Mutations in a minibinder directed at the flagellar protein FlbT

The target is the flagellar protein FlbT from Verrucomicrobiota, or possibly one domain of it.

Target sequence: MALKLKLKPHESVFLNGALIKNGSSSAEFEVLNQVPLLREKDILLEADADTSCKKLYLIVQTMYFDPSKKLDCFQLFSQLALDVIRAAPSTGQFLEKIHPLVSDSDYYHALKETQKLIQYEAQLLANAKQAK

Starting binder sequence: SSKNLQRIFSKFFKALIRLLMKIRSGEVKSLEDKKKIENELKKAFNDAVEELREEIEKDEDLKEEAKIILKIIKSQIDDIKKDLDRKYDKFKN

A model of the two together, with the target as the first chain:
Amino acid sequence: MALKLKLKPHESVFLNGALIKNGSSSAEFEVLNQVPLLREKDILLEADADTSCKKLYLIVQTMYFDPSKKLDCFQLFSQLALDVIRAAPSTGQFLEKIHPLVSDSDYYHALKETQKLIQYEAQLLANAKQAK
Amino acid sequence: SSKNLQRIFSKFFKALIRLLMKIRSGEVKSLEDKKKIENELKKAFNDAVEELREEIEKDEDLKEEAKIILKIIKSQIDDIKKDLDRKYDKFKN
Repeated sequence: MALKLKLKPHESVFLNGALIKNGSSSAEFEVLNQVPLLREKDILLEADADTSCKKLYLIVQTMYFDPSKKLDCFQLFSQLALDVIRAAPSTGQFLEKIHPLVSDSDYYHALKETQKLIQYEAQLLANAKQAK
Repeated sequence: SSKNLQRIFSKFFKALIRLLMKIRSGEVKSLEDKKKIENELKKAFNDAVEELREEIEKDEDLKEEAKIILKIIKSQIDDIKKDLDRKYDKFKN
């Protein structure tokens, strides 16, 4: 199944193990088969990972970008995930969904579920600030 | 396969999440409650170890990955036991 991939000038995309940055002109491609793809809007920069759940996202993203780091990242992910649950047990329901996706190397859906966890974390942090 | 080891760990991880939620929800109100959770934790550990052993017997190339997973499992067991002991001690006192 072909996918049309349009890139704006200087837009980045992750495509099947490569992180590609477009040049100064718009580009259009057809991706002729199903491969891993992550658009720039879903790519998290390390400098922006300023919460524990964003760090979970970054770890999954690293596994997605570089399978050679899978075991090291799996250890880091597991430890941080349990630390998050200890701090906020209600996050457990999200992490129960995310962990099997990571184990199955379904990184796209793992990242999408982790985005939901990040949104939930933001709500928890906002509520804690309001309760003061 | 490596995928099977990841599934074994994921199953164990689910069990830990559920036990941690029980500990944090205030369900530990007696020594009986504490021992019940300790037994569930021991069962989850033993099940994971046996499943890892079975996968290594099928494919010895998995041994190093299984060692890493087992180290994580042992560390998480110890941490959950500490959480349980702290929670019970606070309730008792």

All structures and changes in binding reported here are computed predictions, not measurements.

1. The variant Asp83 to Asn, in helix 3 of the binder, is predicted to lower affinity relative to the starting design, which is the initial incumbent. Asp83 forms a salt bridge with the target's Arg86, whereas the candidate cannot be placed on the target with confidence. Asparagine keeps nearly the same shape but has no charge, which suggests that the charge pairing matters. The mutation is dropped.

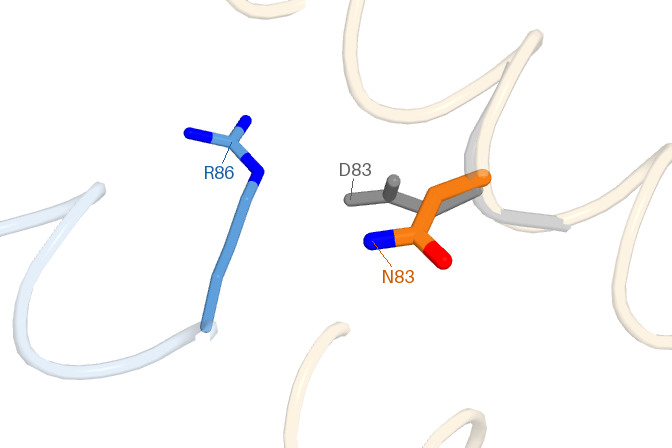
Asp83 to Asn is laid onto the earlier design's pose, with the old side chain in gray, the new one in orange and the target's Arg86 in blue. Throughout, dashed lines are the polar contacts of just the one model drawn; the text counts only contacts that most of the models share.

2. For Gln6 to Val and Phe9 to Asn in helix 1, with Ile68 to Ser in helix 3, the predicted binding outcome is a large gain. Gln6 lies against the target's Lys70 and Phe74 and makes a backbone hydrogen bond with its Ser103, while Val6 offers a compact nonpolar surface to Leu71 and Phe74. Phe9 rests on the target's Phe74, Ser78 and His99, but Asn9 only grazes Phe74 and Gln75. Ser68 gives up the contact of Ile68 with the target's Leu71 and brushes Gln75. Smaller side chains may let the helices seat better, although no single mutation can be credited. This candidate becomes the incumbent.

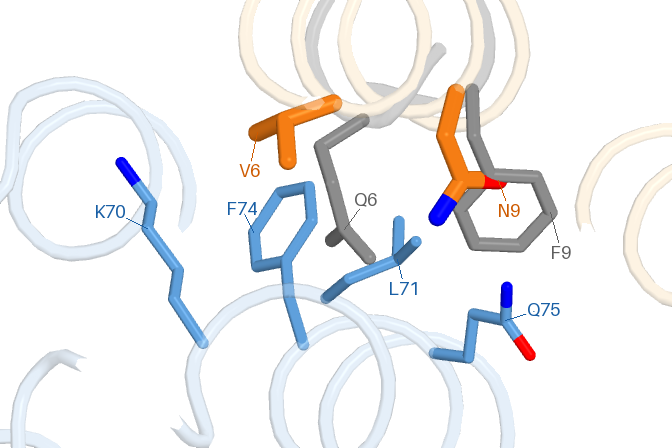
Gln6 to Val and Phe9 to Asn are shown near the target's Lys70, Leu71, Phe74 and Gln75, with the old binder laid onto the new pose.

3. Together, Ile17 to Gln and Leu20 to Met in helix 1 and Glu65 to Phe in helix 3 make predicted binding much weaker. In the incumbent, Ile17 meets the target's Ile85 and His99, Leu20 covers its Leu82, Ile85 and Arg86, and Glu65 lies against its Leu71. The candidate has no reliable binding arrangement and is discarded. A polar amide beside the target's Ile85 is a plausible liability, but the effects cannot be separated.

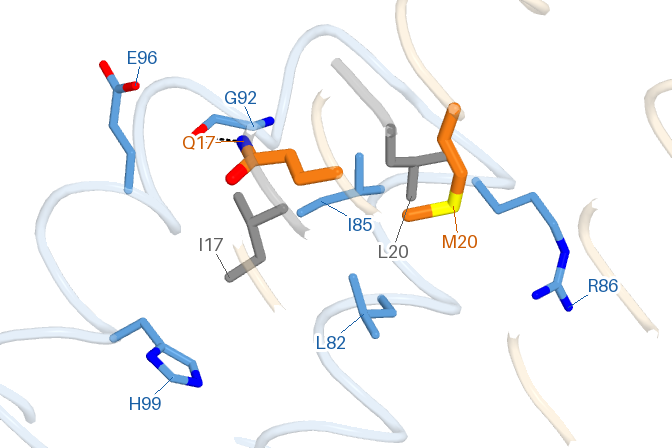
Ile17 to Gln and Leu20 to Met are shown with the target's Leu82, Ile85, Arg86, Gly92, Glu96 and His99.

4. With Ile69 to Leu, in helix 3, the modelled hold of the binder on the target is essentially unchanged. Ile69 skims the target's Leu71 and Gln75, and Leu69 settles more fully against Gln75. The binder's Asn9 also gains a hydrogen bond to the target's Ser78. These additions bring no clear benefit, and the incumbent keeps Ile69.

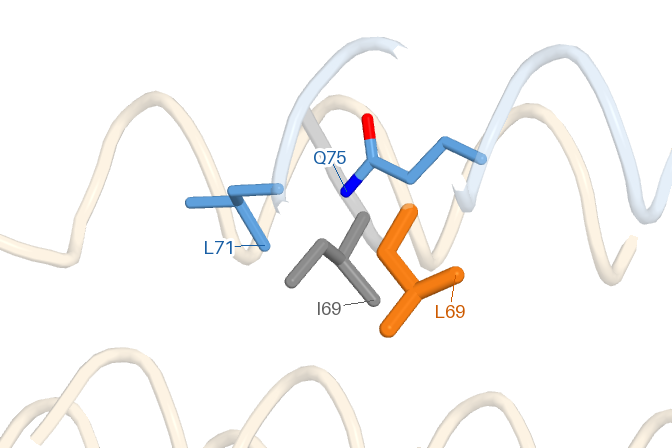
Ile69 to Leu is shown with the target's Leu71 and Gln75.

5. The variant Leu20 to Asp, in helix 1, is predicted to lower affinity sharply. Leu20 sits against the target's Leu82, Ile85 and Arg86, and the candidate's placement is uncertain. Aspartate could in principle pair with the arginine, but burying a charge beside two aliphatic side chains probably costs far more than it returns. Leu20 stays.

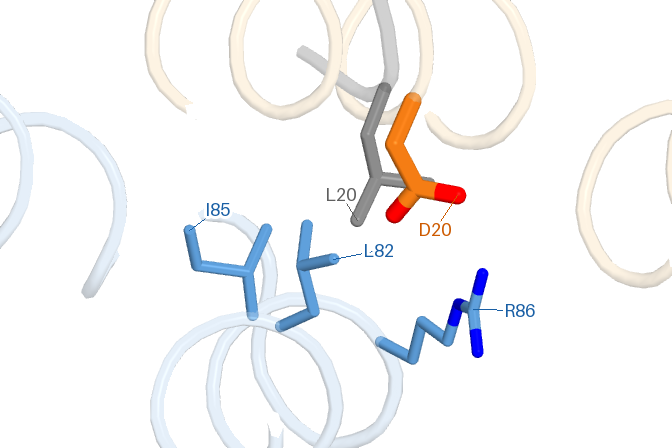
Leu20 to Asp is shown with the target's Leu82, Ile85 and Arg86.

6. The computed binding outcome for Ile17 to Val, compared with the incumbent, is a loss. Ile17 reaches the target's Ile85 and His99, but the shorter valine retains only Ile85. The binder also shifts, its Val6 leaving the target's Leu71 and Phe74 for Ser103 and Asp104. The extra carbon of isoleucine appears to help seat helix 1, and the mutation is not kept.

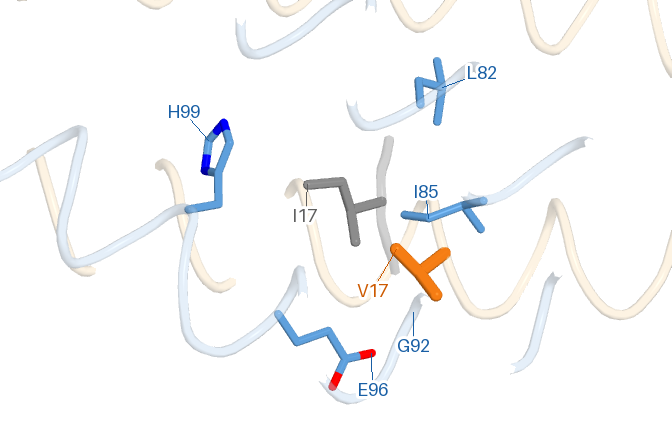
Ile17 to Val is shown with the target's Leu82, Ile85, Gly92, Glu96 and His99.

7. Ser10 to Thr in helix 1, combined with Glu65 to Gly in helix 3, makes modelled binding much weaker. Ser10 touches the target's Phe74 and hydrogen-bonds to its Ser103, and Glu65 contacts its Leu71. No dependable complex emerges for the candidate. The branched threonine might crowd its site, or glycine might destabilize helix 3. Neither mutation is carried forward.

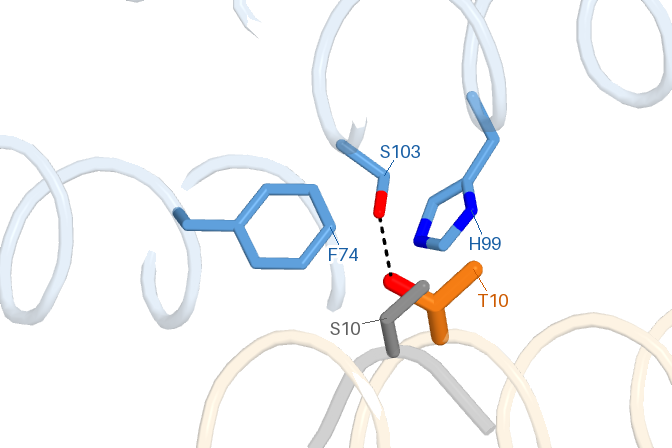
Ser10 to Thr is shown with the target's Phe74, His99 and Ser103.

8. With Leu20 to Val, the binder's predicted hold on the target loosens. Valine preserves the contacts with the target's Ile85 and Arg86 but loses Leu82, which the binder's Ile17 now touches. The binder's own Arg86 also comes near the like-charged Arg86 of the target. The loss is milder than with aspartate, suggesting that nonpolar character matters most here and that reach also counts. The incumbent stands.

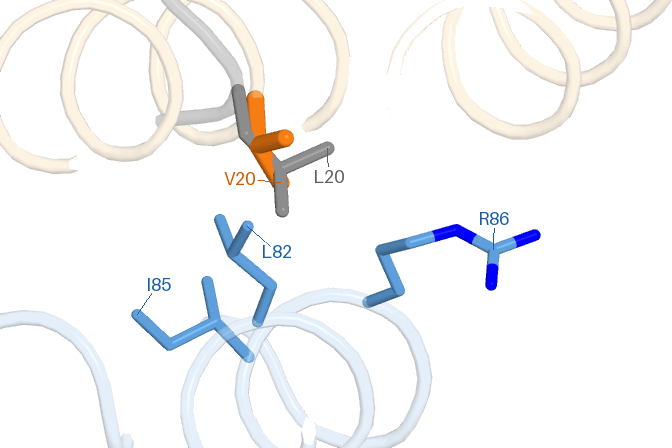
Leu20 to Val is shown with the target's Leu82, Ile85 and Arg86.

9. The variant Ile72 to Met, in helix 3, is predicted to leave affinity about the same. Ile72 lies across the target's Gln75 and Gln79. Methionine keeps only Gln79, while the binder's Ile69 takes up Gln75. This polar stretch of the target seems to accept either nonpolar side chain, and Ile72 is retained.

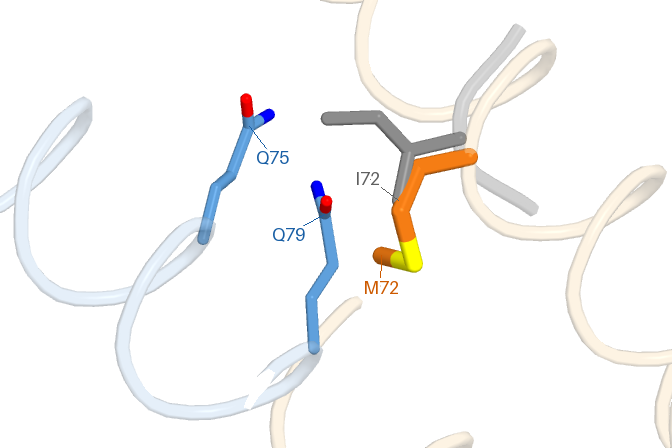
Ile72 to Met is shown with the target's Gln75 and Gln79.

10. For Ile80 to Lys, in helix 3, the predicted binding outcome against the incumbent is a loss. Ile80 makes only glancing contact with the target's Arg86. Lysine puts a positive charge close to that arginine, and the binder's Asp83 no longer nestles against it. Repulsion is the likely cause, and the candidate is set aside.

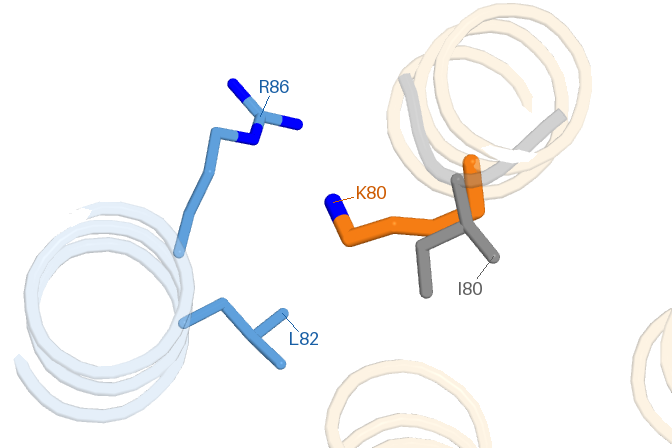
Ile80 to Lys is shown with the target's Leu82 and Arg86.

11. Arg24 to Met, in helix 1, makes predicted binding much stronger. Arg24 rests against the target's Arg86 and Pro89 and hydrogen-bonds to the backbone of that arginine. Methionine gives up the hydrogen bond but stays in contact with both residues. The gain plausibly comes from keeping a long side chain against the proline while removing a positive charge beside the target's own. This candidate becomes the incumbent.

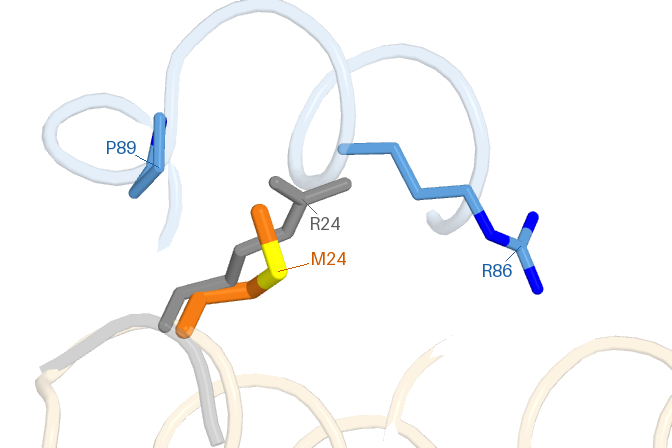
Arg24 to Met is shown with the target's Arg86 and Pro89.

12. With Lys14 to Pro, in helix 1, the computed hold on the target loosens. Lys14 only brushes the target's His99, and proline makes no lasting contact. The binder's Ile17 gains the target's Leu95 and Glu96, but its Val6 and Ser10 both lose Phe74. Proline lacks the backbone hydrogen that a helix needs, so distortion of helix 1 is a reasonable explanation. Lys14 stays.

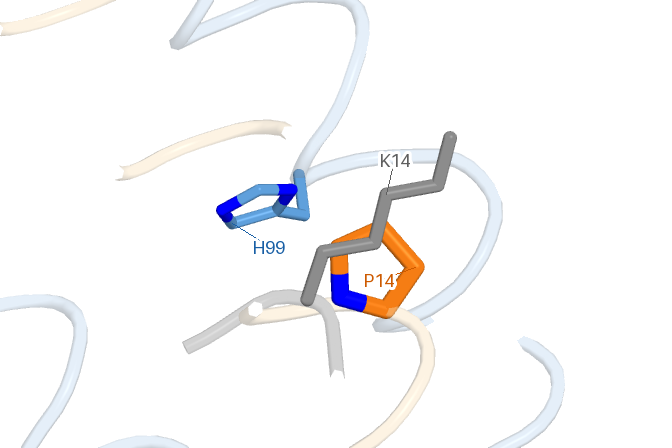
Lys14 to Pro is shown with the target's His99.

13. The variant Ser10 to Asp is predicted to enhance affinity. Aspartate keeps the hydrogen bond to the target's Ser103, loses the contact with its Phe74 and sits near its like-charged Asp104. The binder shifts, so that Phe13 gains the target's His99 and Ile17 gains its Gly92 and Glu96, while Val6 leaves its Lys70, Leu71 and Phe74. These mixed changes do not clearly explain the gain. The candidate becomes the incumbent.

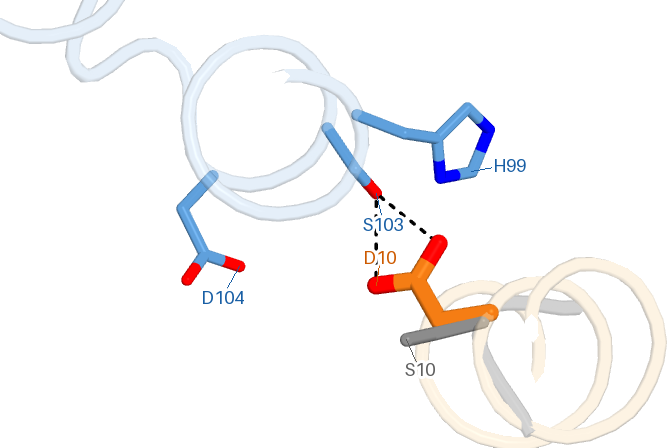
Ser10 to Asp is shown near the target's His99, Ser103 and Asp104, with the old binder laid onto the new pose.

14. The modelled binding outcome for Asn9 to Phe in helix 1, with Asp79 to Val in helix 3, is a large loss. Asn9 merely grazes the target's Phe74, whereas the restored phenylalanine presses against Phe74, Gln75 and Ser78. Asp79 lightly touches the target's Gln79 and Arg86, and valine keeps only a faint contact with Arg86. The binder moves, and its Phe13 and Ile17 lose the target's His99 and Gly92, respectively. Either the added bulk or the loss of an acid near the arginine could be responsible. Both mutations are dropped.

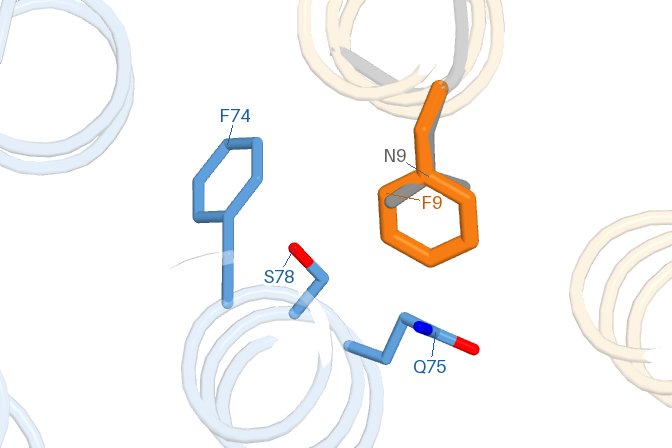
Asn9 to Phe is shown near the target's Phe74, Gln75 and Ser78, with the old binder laid onto the new pose.

15. Val6 to Pro makes predicted binding weaker. Both side chains have only marginal contact with the target's Ser103. The binder's Asp10 even gains a hydrogen bond to the target's His99, so the contacts do not account for the loss. Proline may disturb the early part of helix 1. The incumbent keeps Val6.

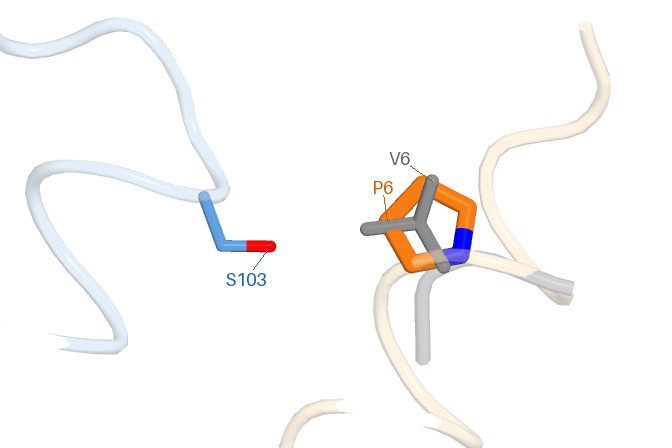
Val6 to Pro is shown with the target's Ser103.

16. With Phe13 to Leu in helix 1 and Glu65 to Asp in helix 3, the predicted hold on the target tightens. Leu13 keeps the contacts of Phe13 with the target's Ser78, Leu82 and His99 and adds Phe74 and Phe77. Asp65 meets the target's Leu71, where Glu65 has no persistent partner. The binder's Val6 returns to the target's Lys70, Leu71 and Phe74, and its Asp10 loses the hydrogen bond to Ser103 but moves clear of Asp104. Leucine may fit this site more closely than the rigid ring, although neither mutation is tested alone. Both enter the new incumbent.

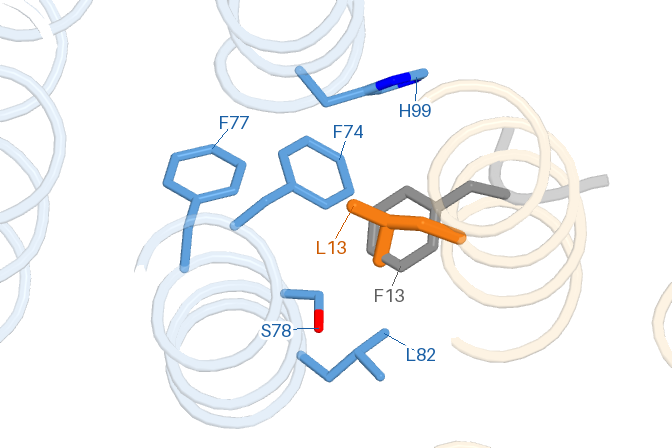
Phe13 to Leu is shown with the target's Phe74, Phe77, Ser78, Leu82 and His99.

17. The variant Val6 to Lys is predicted to lower affinity greatly. Val6 sits against the target's Lys70, Leu71 and Phe74. Lysine keeps only Phe74 of these and reaches over to hydrogen-bond with the backbone of the target's Val102. The binder's Ser68 and Gln76 lose their hydrogen bonds to the target's Gln75 and Ser78. A long, positive side chain seems ill suited to a largely nonpolar patch bordered by a lysine. Val6 stays.

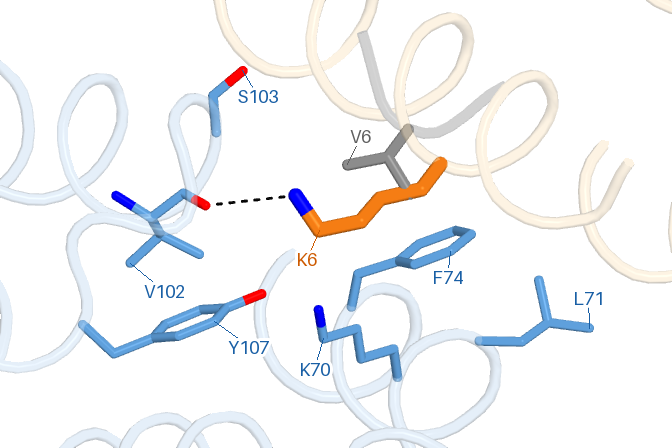
Val6 to Lys is shown with the target's Lys70, Leu71, Phe74, Val102, Ser103 and Tyr107.

18. For Asp83 to Leu, the computed binding outcome relative to the incumbent is a large loss. Asp83 lies against the target's Arg86 and forms a salt bridge with it, whereas leucine hardly reaches it. Farther away, the binder's Leu13 loses the target's Phe74 and Phe77. Since both polar and nonpolar neutral replacements fare worse, the negative charge is probably what this position supplies. Asp83 is retained.

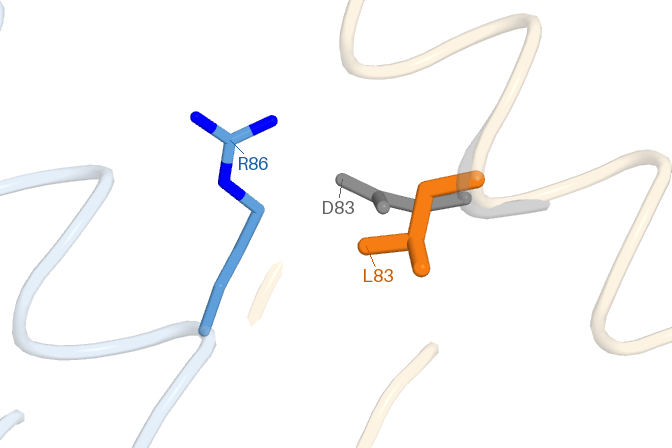
Asp83 to Leu is shown with the target's Arg86.

19. Leu16 to Phe, in helix 1, makes no appreciable difference to predicted binding. Both side chains rest on the target's Leu82, and the binder's Ile17 gains a contact with the target's Leu95. The position appears to have room for a ring without profiting from one. The incumbent keeps Leu16.

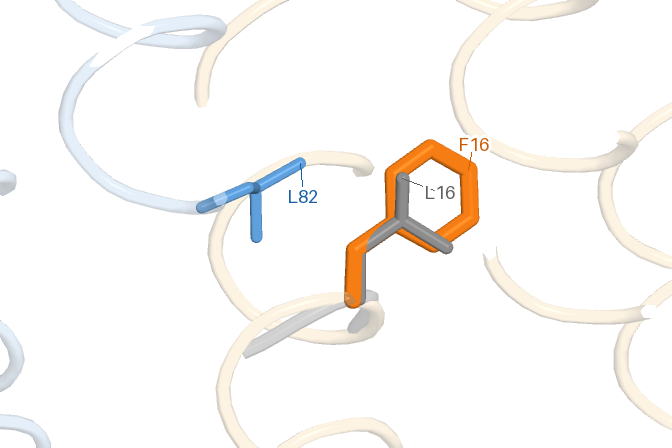
Leu16 to Phe is shown with the target's Leu82.

The best design overall is candidate 16, which carries Gln6 to Val, Phe9 to Asn, Ser10 to Asp, Phe13 to Leu, Arg24 to Met, Glu65 to Asp and Ile68 to Ser. It is predicted to bind far better than the starting design, and its interface is modelled with confidence.

Final binder sequence: SSKNLVRINDKFLKALIRLLMKIMSGEVKSLEDKKKIENELKKAFNDAVEELREEIEKDEDLKEDAKSILKIIKSQIDDIKKDLDRKYDKFKN

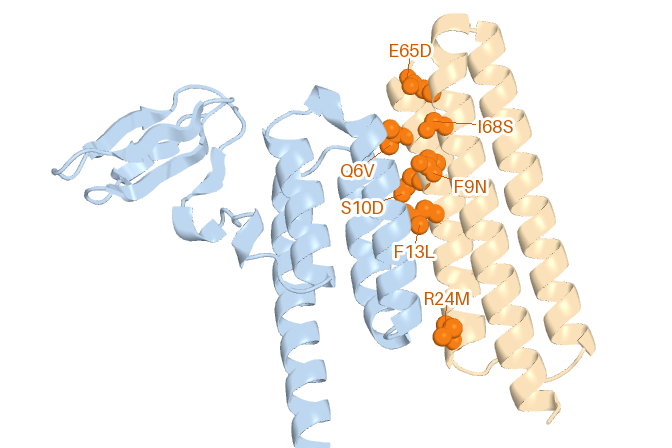
The whole final complex is shown with the target in pale blue, the binder in pale orange and the side chains that differ from the start as orange spheres.

Against this helical face of FlbT, the predictions favor a stripe of aliphatic side chains along binder helix 1. Position 6 suits a compact nonpolar residue such as valine, set against the target's Lys70, Leu71 and Phe74. Ile17 and Leu20 cover the target's Ile85 and its neighbors, and both do better than the shorter valine. Position 24 favors methionine over arginine beside the target's Arg86 and Pro89. Position 10 favors aspartate over serine, and in the final model it hydrogen-bonds to the target's His99.

On helix 3, the clearest predicted need is a negative charge at position 83, paired with the target's Arg86. The binder's Ser68 and Gln76 add hydrogen bonds to the target's Gln75 and Ser78. Leu13, centrally placed between the target's Phe74, Leu82 and His99, belongs to the favored design, as do Asn9, Asp65 and Ser68, but each is supported only in combination with other mutations. Positions 16, 69 and 72 tolerate the nonpolar exchanges tried.

The predictions disfavor positive charge near the target's Arg86, charged residues at binder positions 6 and 20 of the kinds tried, neutral replacements for Asp83, and proline within helix 1. An added contact or hydrogen bond does not by itself signal better predicted binding.